Interviewer: What does the starting design look like against its target, a HEPN domain-containing protein from Bacteroidota?

The target sequence is MRAHLPHLSKQQVIQLAKLIEKILLVLQPELIWCLGTRTTIMQDWSCFWPGEGYRETIFPTTFDLMILTTDTEKRPEYELIQLIEQQAASLPCEITCMVQKYAAFMEGLPAGYRFDTTVYRKAVPVYSNGKPLTADLPVEPTKEEMKTRITIQWNRCFTTAQRFIKTATDCQQDNWPEQAVFNLHQAAQHTCMALLRGITGYRSTTHNLSRLLALIDNFSMEPSVIFPRLTREETELFNLLNKAYSDARYKEDYTVPAEKAAILIDRIKELMSVAKSLYQEKLQELDREQPIVFPITTTHETTA

The starting binder, a 79-residue minibinder, is RKIYIEVEDDDDFDDDDDFIEYMLDVVRDYGRDHGIPVKVIARLRRRRDDDDDDVYEIIVYDPDGDPGDYDVFFFRRRR

In silico complex, binder last:
Amino acid sequence: MRAHLPHLSKQQVIQLAKLIEKILLVLQPELIWCLGTRTTIMQDWSCFWPGEGYRETIFPTTFDLMILTTDTEKRPEYELIQLIEQQAASLPCEITCMVQKYAAFMEGLPAGYRFDTTVYRKAVPVYSNGKPLTADLPVEPTKEEMKTRITIQWNRCFTTAQRFIKTATDCQQDNWPEQAVFNLHQAAQHTCMALLRGITGYRSTTHNLSRLLALIDNFSMEPSVIFPRLTREETELFNLLNKAYSDARYKEDYTVPAEKAAILIDRIKELMSVAKSLYQEKLQELDREQPIVFPITTTHETTA
Amino acid sequence: RKIYIEVEDDDDFDDDDDFIEYMLDVVRDYGRDHGIPVKVIARLRRRRDDDDDDVYEIIVYDPDGDPGDYDVFFFRRRR
């Protein structure tokens, strides 16, 4: 168990410790990694408010956790994620978690899987049951090899998203707003999957756009800005999109206002533009000269 | 638009809240100096980059405006 968490405030360490205690009530993980933390601060201004006129609202911290389960765990991943995330409901914090079996993670390290090796090198272990975590990592890919891997992973999903946005546009031109929004959901899902795979190497299997955006928030919050959810109207528009996958298929009297379908088309085009920009920035980062060492982050970086 | 700001490590920041307020002041001053209305919502994320420096991402936008009209500030704090 690690006692030093240099990336977290004292309050965040306390919150995380309580969250871990709750998680341990529902499963016995081999290891928990903290991949990052997020906080939203809303700052408003009015000339009629006292002082300089600023007000701040601080939202709960969201912890991004990777949880390695025992190899004897029989519950499916989606059930574990739901159970674990419910543990935060009684706490003044939030969680976005990923779940993987210990053996699958350990097999990914010598295989050189991008996501697993990045977590191993850079994430902060916040819980351990004492099992040794040692792995022989392969020689790191060259910049060109990495660009090729990223491009392949991005293209698998983004090409599909492009076809869905084209189909949605055709549906709008024919005044089929229900079918348009269904295809917009598919475009959004595949765009988010392209980002996750392209930037991190992580493969998600969910249709839930809220979850996909939360996973992306670990490395960029720009896609989430395209779908704000602060007001009732904003939330209803996002839910119209997010629920379209299920509602268009199963809801007997499913209807979509043509005006909202048109707004959502513009939002998906913007999302895809933002995603492409993030992907291109990732490729540009790899052109930077960077020696890669199998680093021991905690033994070298905090002595100053 | 993306704005990248390097902050040299300074022991005068006694805790993280003081550093956060500094970054928000820089964001507001930048908006005034460039004729850009400083929008109301700042979303803040702390992470470590490839060189083990702390990176803060602050997204500023008007919640009542066009969601595509946002600015991103990246602050890197060297240790």

Designer: Its second strand pairs with a target strand, with binder Val40, Ala42 and Leu44 making backbone hydrogen bonds to target Gln43, Ile41 and Thr39. Nearby, binder Ile59, Tyr61 and Tyr70 cover a helical patch formed by target Met221, Glu222 and Val225. All the structures, and every verdict on binding, come from computation rather than measurement. Each variant is compared with the best design so far, the reference.

Interviewer: What happens with V40L+R47T?

Designer: The pair is predicted to boost binding and becomes the reference. The contacts don't explain why. On the binder's second strand, Leu40 only grazes target Gln43, where valine makes a backbone hydrogen bond, and neither arginine nor threonine at 47 has a lasting contact.

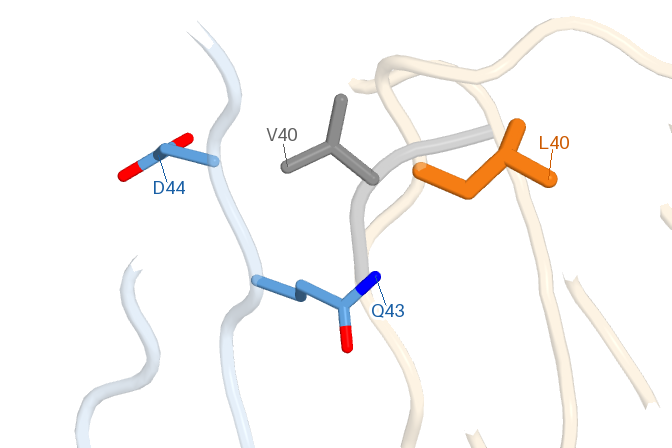
V40L beside target Gln43 and Asp44, with the old side chain gray, the new one orange and target residues blue. Each close-up shows one of several predicted models, with close polar atoms joined by dashes; the text counts only contacts that most of the models share.

Interviewer: And I3Y+A42D?

Designer: It is predicted to diminish binding sharply, and the variant cannot be placed reliably. In the reference, binder Ile3 only brushes target Ile296, while Ala42 pairs with target Ile41. Aspartate favors strands poorly and is costly to bury, so I suspect it, though the bulkier tyrosine may contribute.

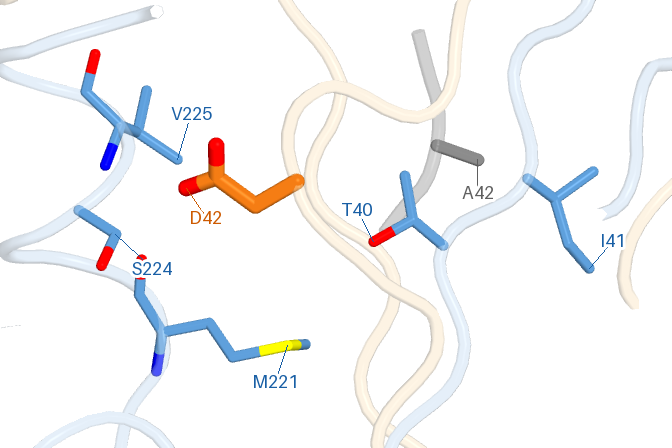
A42D laid onto the earlier design's pose, near target Thr40, Ile41 and Met221.

Interviewer: What about R46A alone?

Designer: This substitution is predicted to boost binding, and it is kept. Binder Arg46 hydrogen-bonds to the backbone of target His7. Alanine gives that up but still touches His7 and gains a backbone bond to target Thr37. Binder Asp16 now reaches target His7 and Leu8, and Leu40 pairs with target Gln43. Removing a long side chain apparently lets the strands pair further along.

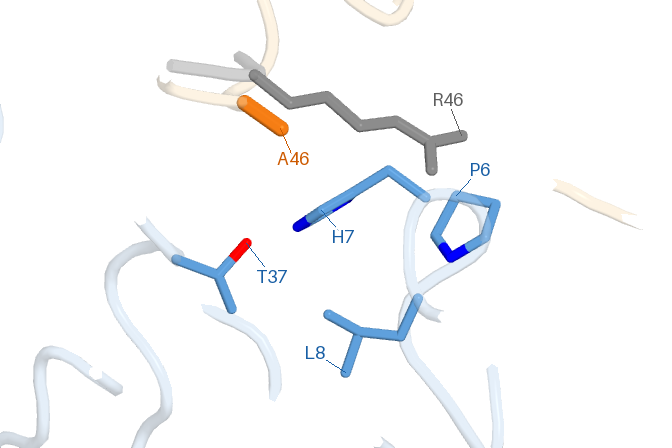
R46A with target Pro6, His7, Leu8 and Thr37.

Interviewer: How does E6D+A42D fare?

Designer: Binding is predicted to diminish greatly, with no dependable binding mode. Glu6, in the binder's first strand, makes backbone bonds to target Ile296 and Thr298, so both substitutions put aspartate into paired strands. A42D recurring strengthens my suspicion of it, but neither change is isolated.

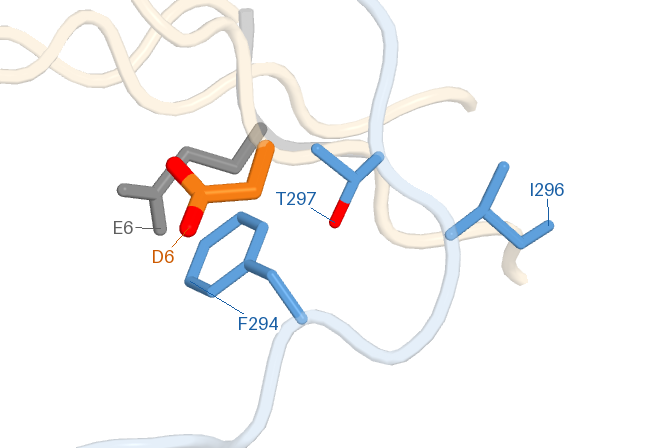
E6D near target Phe294, Ile296 and Thr297.

Interviewer: What comes of E57K+R76K?

Designer: A large loss: it is predicted to diminish binding, and the placement becomes uncertain. Binder Glu57 lies against target Met221 and hydrogen-bonds to its backbone, while binder Arg76 rests on target Phe294. Lysine at 57 might seem attractive, since it removes a like charge near target Glu222, but the existing contacts may matter more.

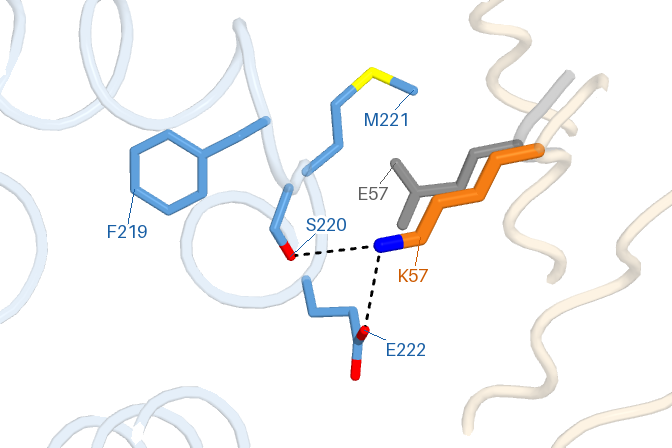
E57K beside target Ser220, Met221 and Glu222.

Interviewer: And L44D+R79I?

Designer: That is predicted to diminish binding severely, leaving no trustworthy arrangement. Binder Leu44 both pairs with and leans on target Thr39, whereas the terminal Arg79 has no stable contact. Putting a charge into the paired strand is the likelier cause.

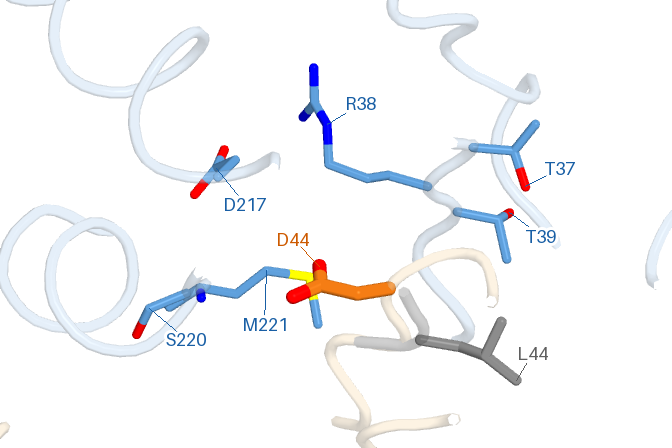
L44D laid onto the earlier design's pose, near target Thr37, Arg38 and Thr39.

Interviewer: What does I20V+Y61K do?

Designer: It is predicted to diminish binding. Position 20, in the binder's helix, stays clear of the target with either residue. Lys61, on the third strand, still meets target Val225, but a flexible, charged chain probably covers that nonpolar side chain less well than tyrosine's ring.

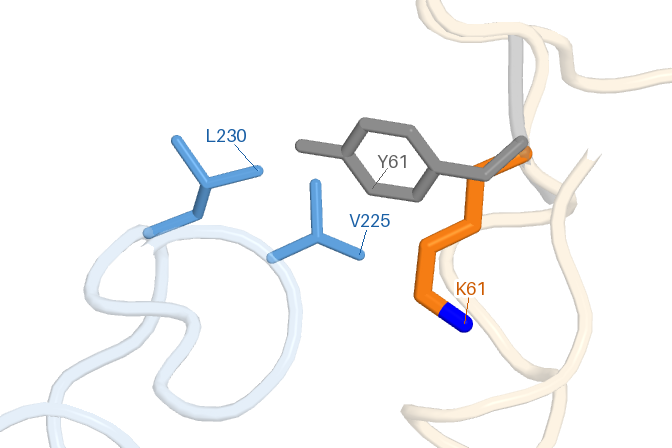
Y61K with target Val225 and Leu230.

Interviewer: How about A46F+I59L?

Designer: The pair is predicted to diminish binding heavily, and no convincing complex emerges. Phenylalanine restores bulk where binder Ala46 sits against target His7 and Thr37. Leucine changes the branching of binder Ile59, which covers target Met221, Glu222 and Val225. Crowding at 46 would fit the earlier gain from alanine, though either could be responsible.

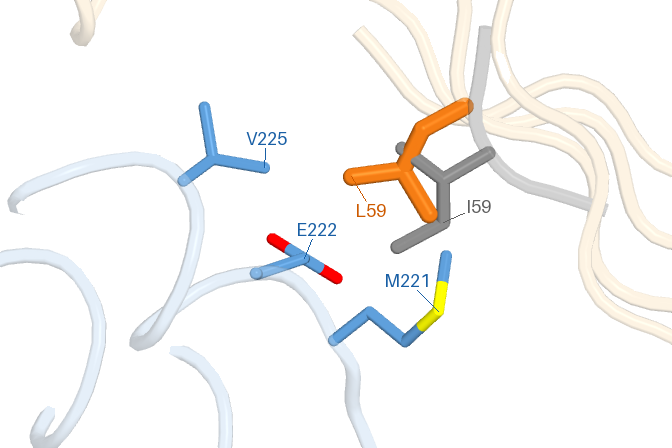
I59L near target Met221, Glu222 and Val225.

Interviewer: What is the result for Y4W+I41P?

Designer: Binding is predicted to diminish drastically, with the binder's position unresolved. Binder Tyr4 lies against target Ile292 and Phe294, where tryptophan would need more room. Binder Ile41 contacts target Met42 and Leu230. Proline lacks a backbone amide hydrogen and distorts strands, making it the stronger suspect.

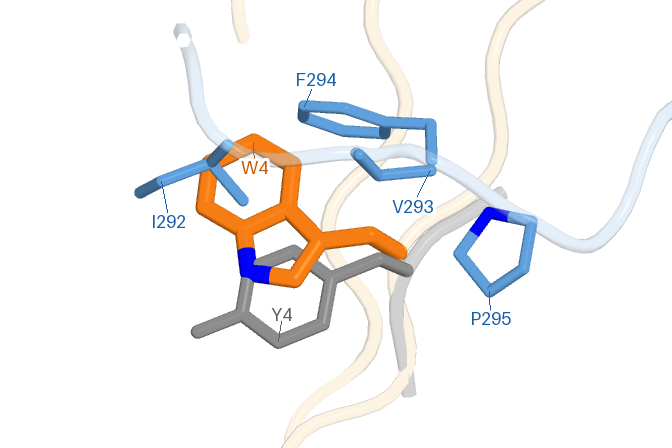
Y4W laid onto the earlier design's pose, beside target Ile292, Phe294 and Pro295.

Interviewer: And D16A+R48L+D54I?

Designer: Together they are predicted to boost binding, and all three carry forward. In the binder's helix, Asp16 touches target His7 and Leu8, while alanine touches Leu8 and Ser9. Binder Arg48 sits near the like charge of target Arg2, whereas leucine rests on target Pro6. Binder Ile54 covers target Pro6 and His7, where aspartate hardly reaches Pro6. This N-terminal loop of the target seems to favor nonpolar partners, although the credit can't be divided.

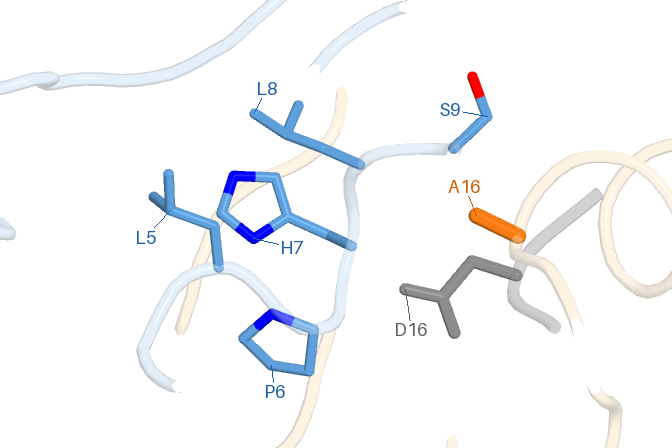
D16A beside target His7, Leu8 and Ser9.

Interviewer: What about L44V+I59V?

Designer: This too is predicted to boost binding, giving a new reference. Binder Val44 keeps the backbone bond to target Thr39. Binder Val59 stays on target Met221 and Val225 but leaves Glu222, and binder Glu57 and Tyr61 gain contact with target Ser220 and Pro228. Valine is compact and suits strands, so the sheet may settle closer.

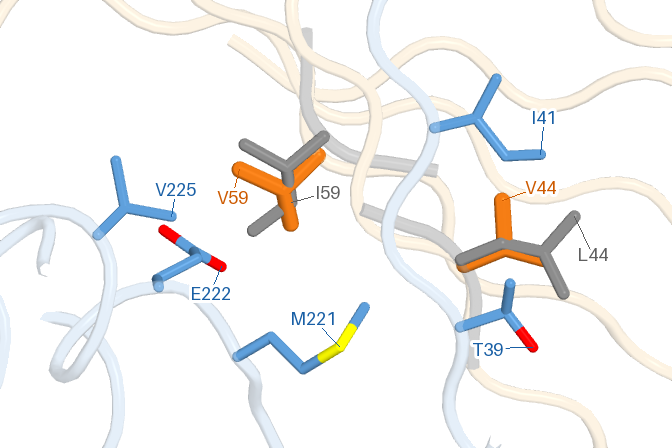
L44V and I59V with target Thr39, Ile41, Met221 and Val225.

Interviewer: How does A16V+V59Y compare?

Designer: It is predicted to diminish binding substantially. Binder Tyr59 adds contact with target Glu222 and a hydrogen bond to the backbone of Met221. However, binder Val16 loses target Leu8, and the neighboring Asp15 loses target Ser9 and Lys10. Extra bulk at either position may shift the binder enough to outweigh the new bond.

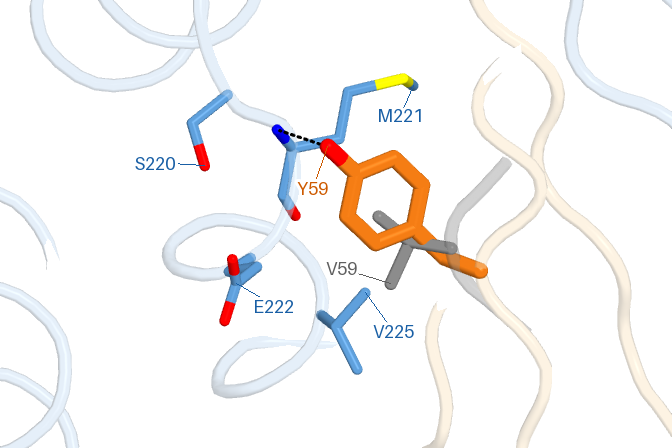
V59Y with target Met221, Glu222 and Val225.

Interviewer: And E6W+R43W+V44E?

Designer: The combination is predicted to diminish binding steeply, and no reliable fit is found. In the reference, binder Arg43 forms a salt bridge with target Asp217 and a hydrogen bond with Ser224. Tryptophan cannot supply that charge. Binder positions 6 and 44 both pair with target strands, and 44 again receives an acid. Any of these could contribute.

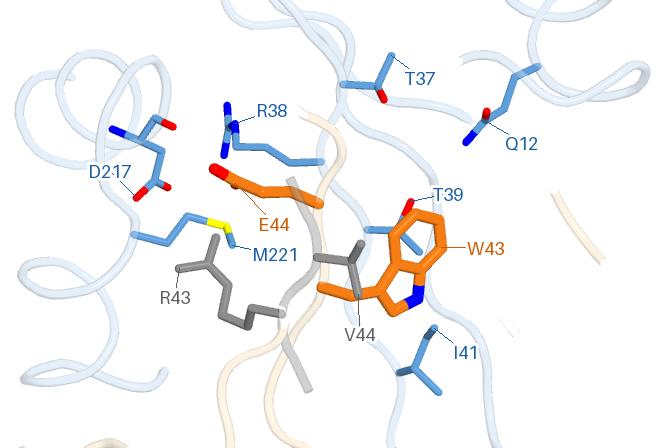
R43W and V44E laid onto the earlier design's pose, near target Arg38, Thr39, Asp217 and Met221.

Interviewer: What happens with V44L+V72L?

Designer: Binding is predicted to diminish. Binder Leu44 still pairs with target Thr39, and Leu72, on the fourth strand, still touches target Glu222. But binder Tyr61 loses target Pro228, and Val7 loses target Thr298. The longer leucines may hold the sheet slightly off the surface.

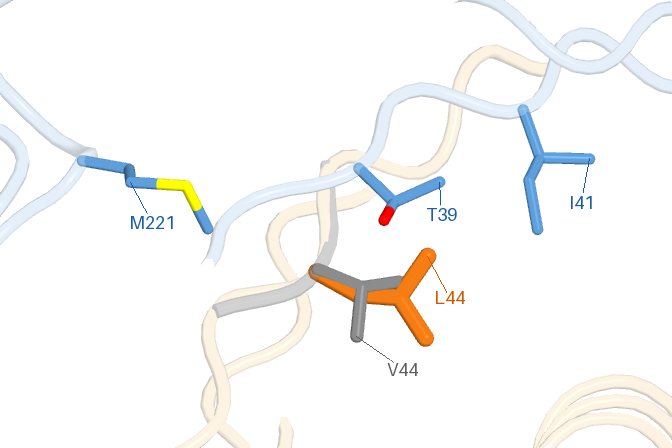
V44L beside target Thr39, Ile41 and Met221.

Interviewer: What about I5V+D17N?

Designer: Predicted binding is about unchanged, so the reference stays. Binder Val5 touches target Ile296 just as isoleucine does, while Asn17, in the helix, keeps only faint contact with target Ser9. These conservative changes appear to be tolerated.

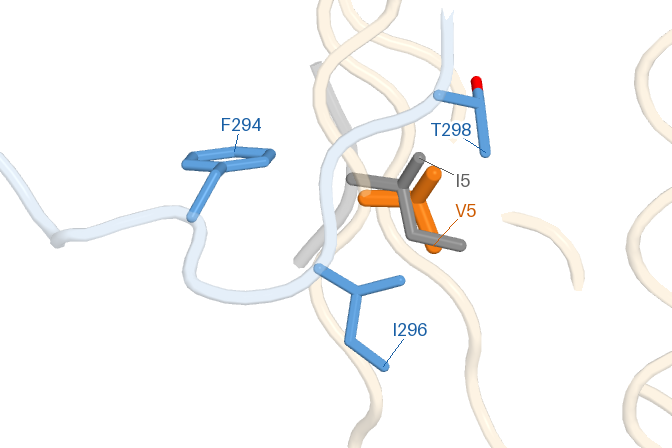
I5V near target Phe294, Ile296 and Thr298.

Interviewer: And V7Y+G68R?

Designer: The pair is predicted to boost binding and is adopted. Binder Tyr7 keeps valine's contact with target Thr298 and extends to His300, although binder Glu8 loses a backbone bond to Thr298. In a binder loop, Gly68 scarcely meets the target, whereas arginine lies against target Arg267 and Glu270. The added surface, perhaps helped by Glu270's negative charge, seems to outweigh the like charge of Arg267.

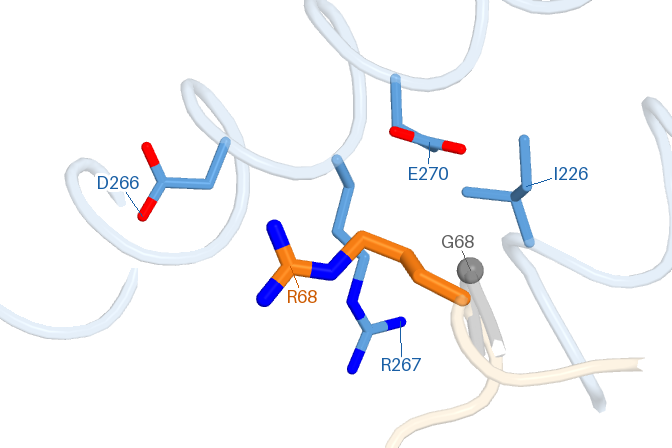
G68R with target Asp266, Arg267 and Glu270.

Interviewer: How does K39A+Y70F turn out?

Designer: It is predicted to leave binding much the same, and is not kept. Binder Ala39 gives up lysine's contact with target Asp44. Binder Phe70 loses tyrosine's hydrogen bond to target Glu222, but still covers Glu222 and Val225 and adds Val274. The ring may matter more than its hydroxyl.

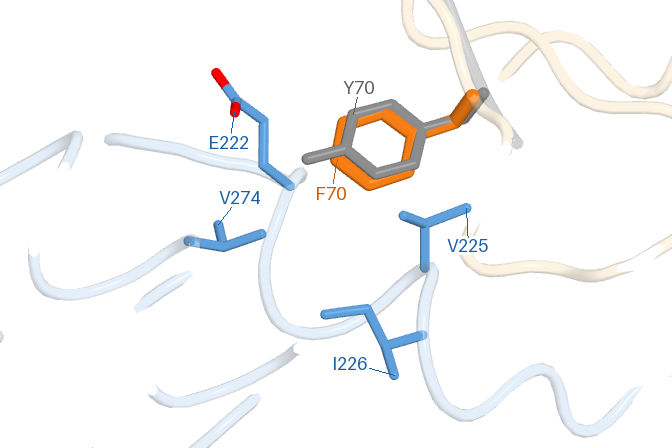
Y70F with target Glu222, Val225 and Val274.

Interviewer: Which design comes out best overall?

Designer: The one carrying V7Y+D16A+V40L+L44V+R46A+R47T+R48L+D54I+I59V+G68R. It is predicted to boost binding greatly over the start, and its interface is modelled with confidence.

Its sequence is RKIYIEYEDDDDFDDADDFIEYMLDVVRDYGRDHGIPVKLIARVRATLDDDDDIVYEIVVYDPDGDPRDYDVFFFRRRR

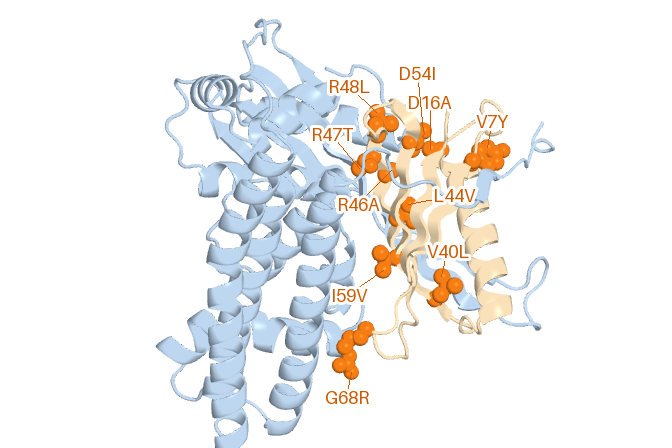
The final complex, with the target pale blue, the binder pale orange and side chains that differ from the start as orange spheres.

Interviewer: So what does this target want from a binder?

Designer: The predictions favor backbone pairing along two target stretches: binder positions 40, 42, 44 and 46 against Thr37 to Gln43, and position 6 against Ile296 and Thr298. They favor small, uncharged side chains at 42, 44 and 46, with alanine at 46 the one individually demonstrated gain in the models.

On the target's helical patch, they favor compact valines at binder 59 and 72 and aromatic rings at 61 and 70, with Arg43 retained for target Asp217 and Glu57 for Met221. The target's N-terminal loop suits nonpolar residues at binder 16, 48 and 54, while longer side chains at 7 and 68 can reach additional surface.

The predictions argue against aspartate, glutamate or proline in the middle of the binder's second strand, bulky rings at 46 or 59, and lysine at 61. Those warnings come from combined substitutions, so each remains an inference.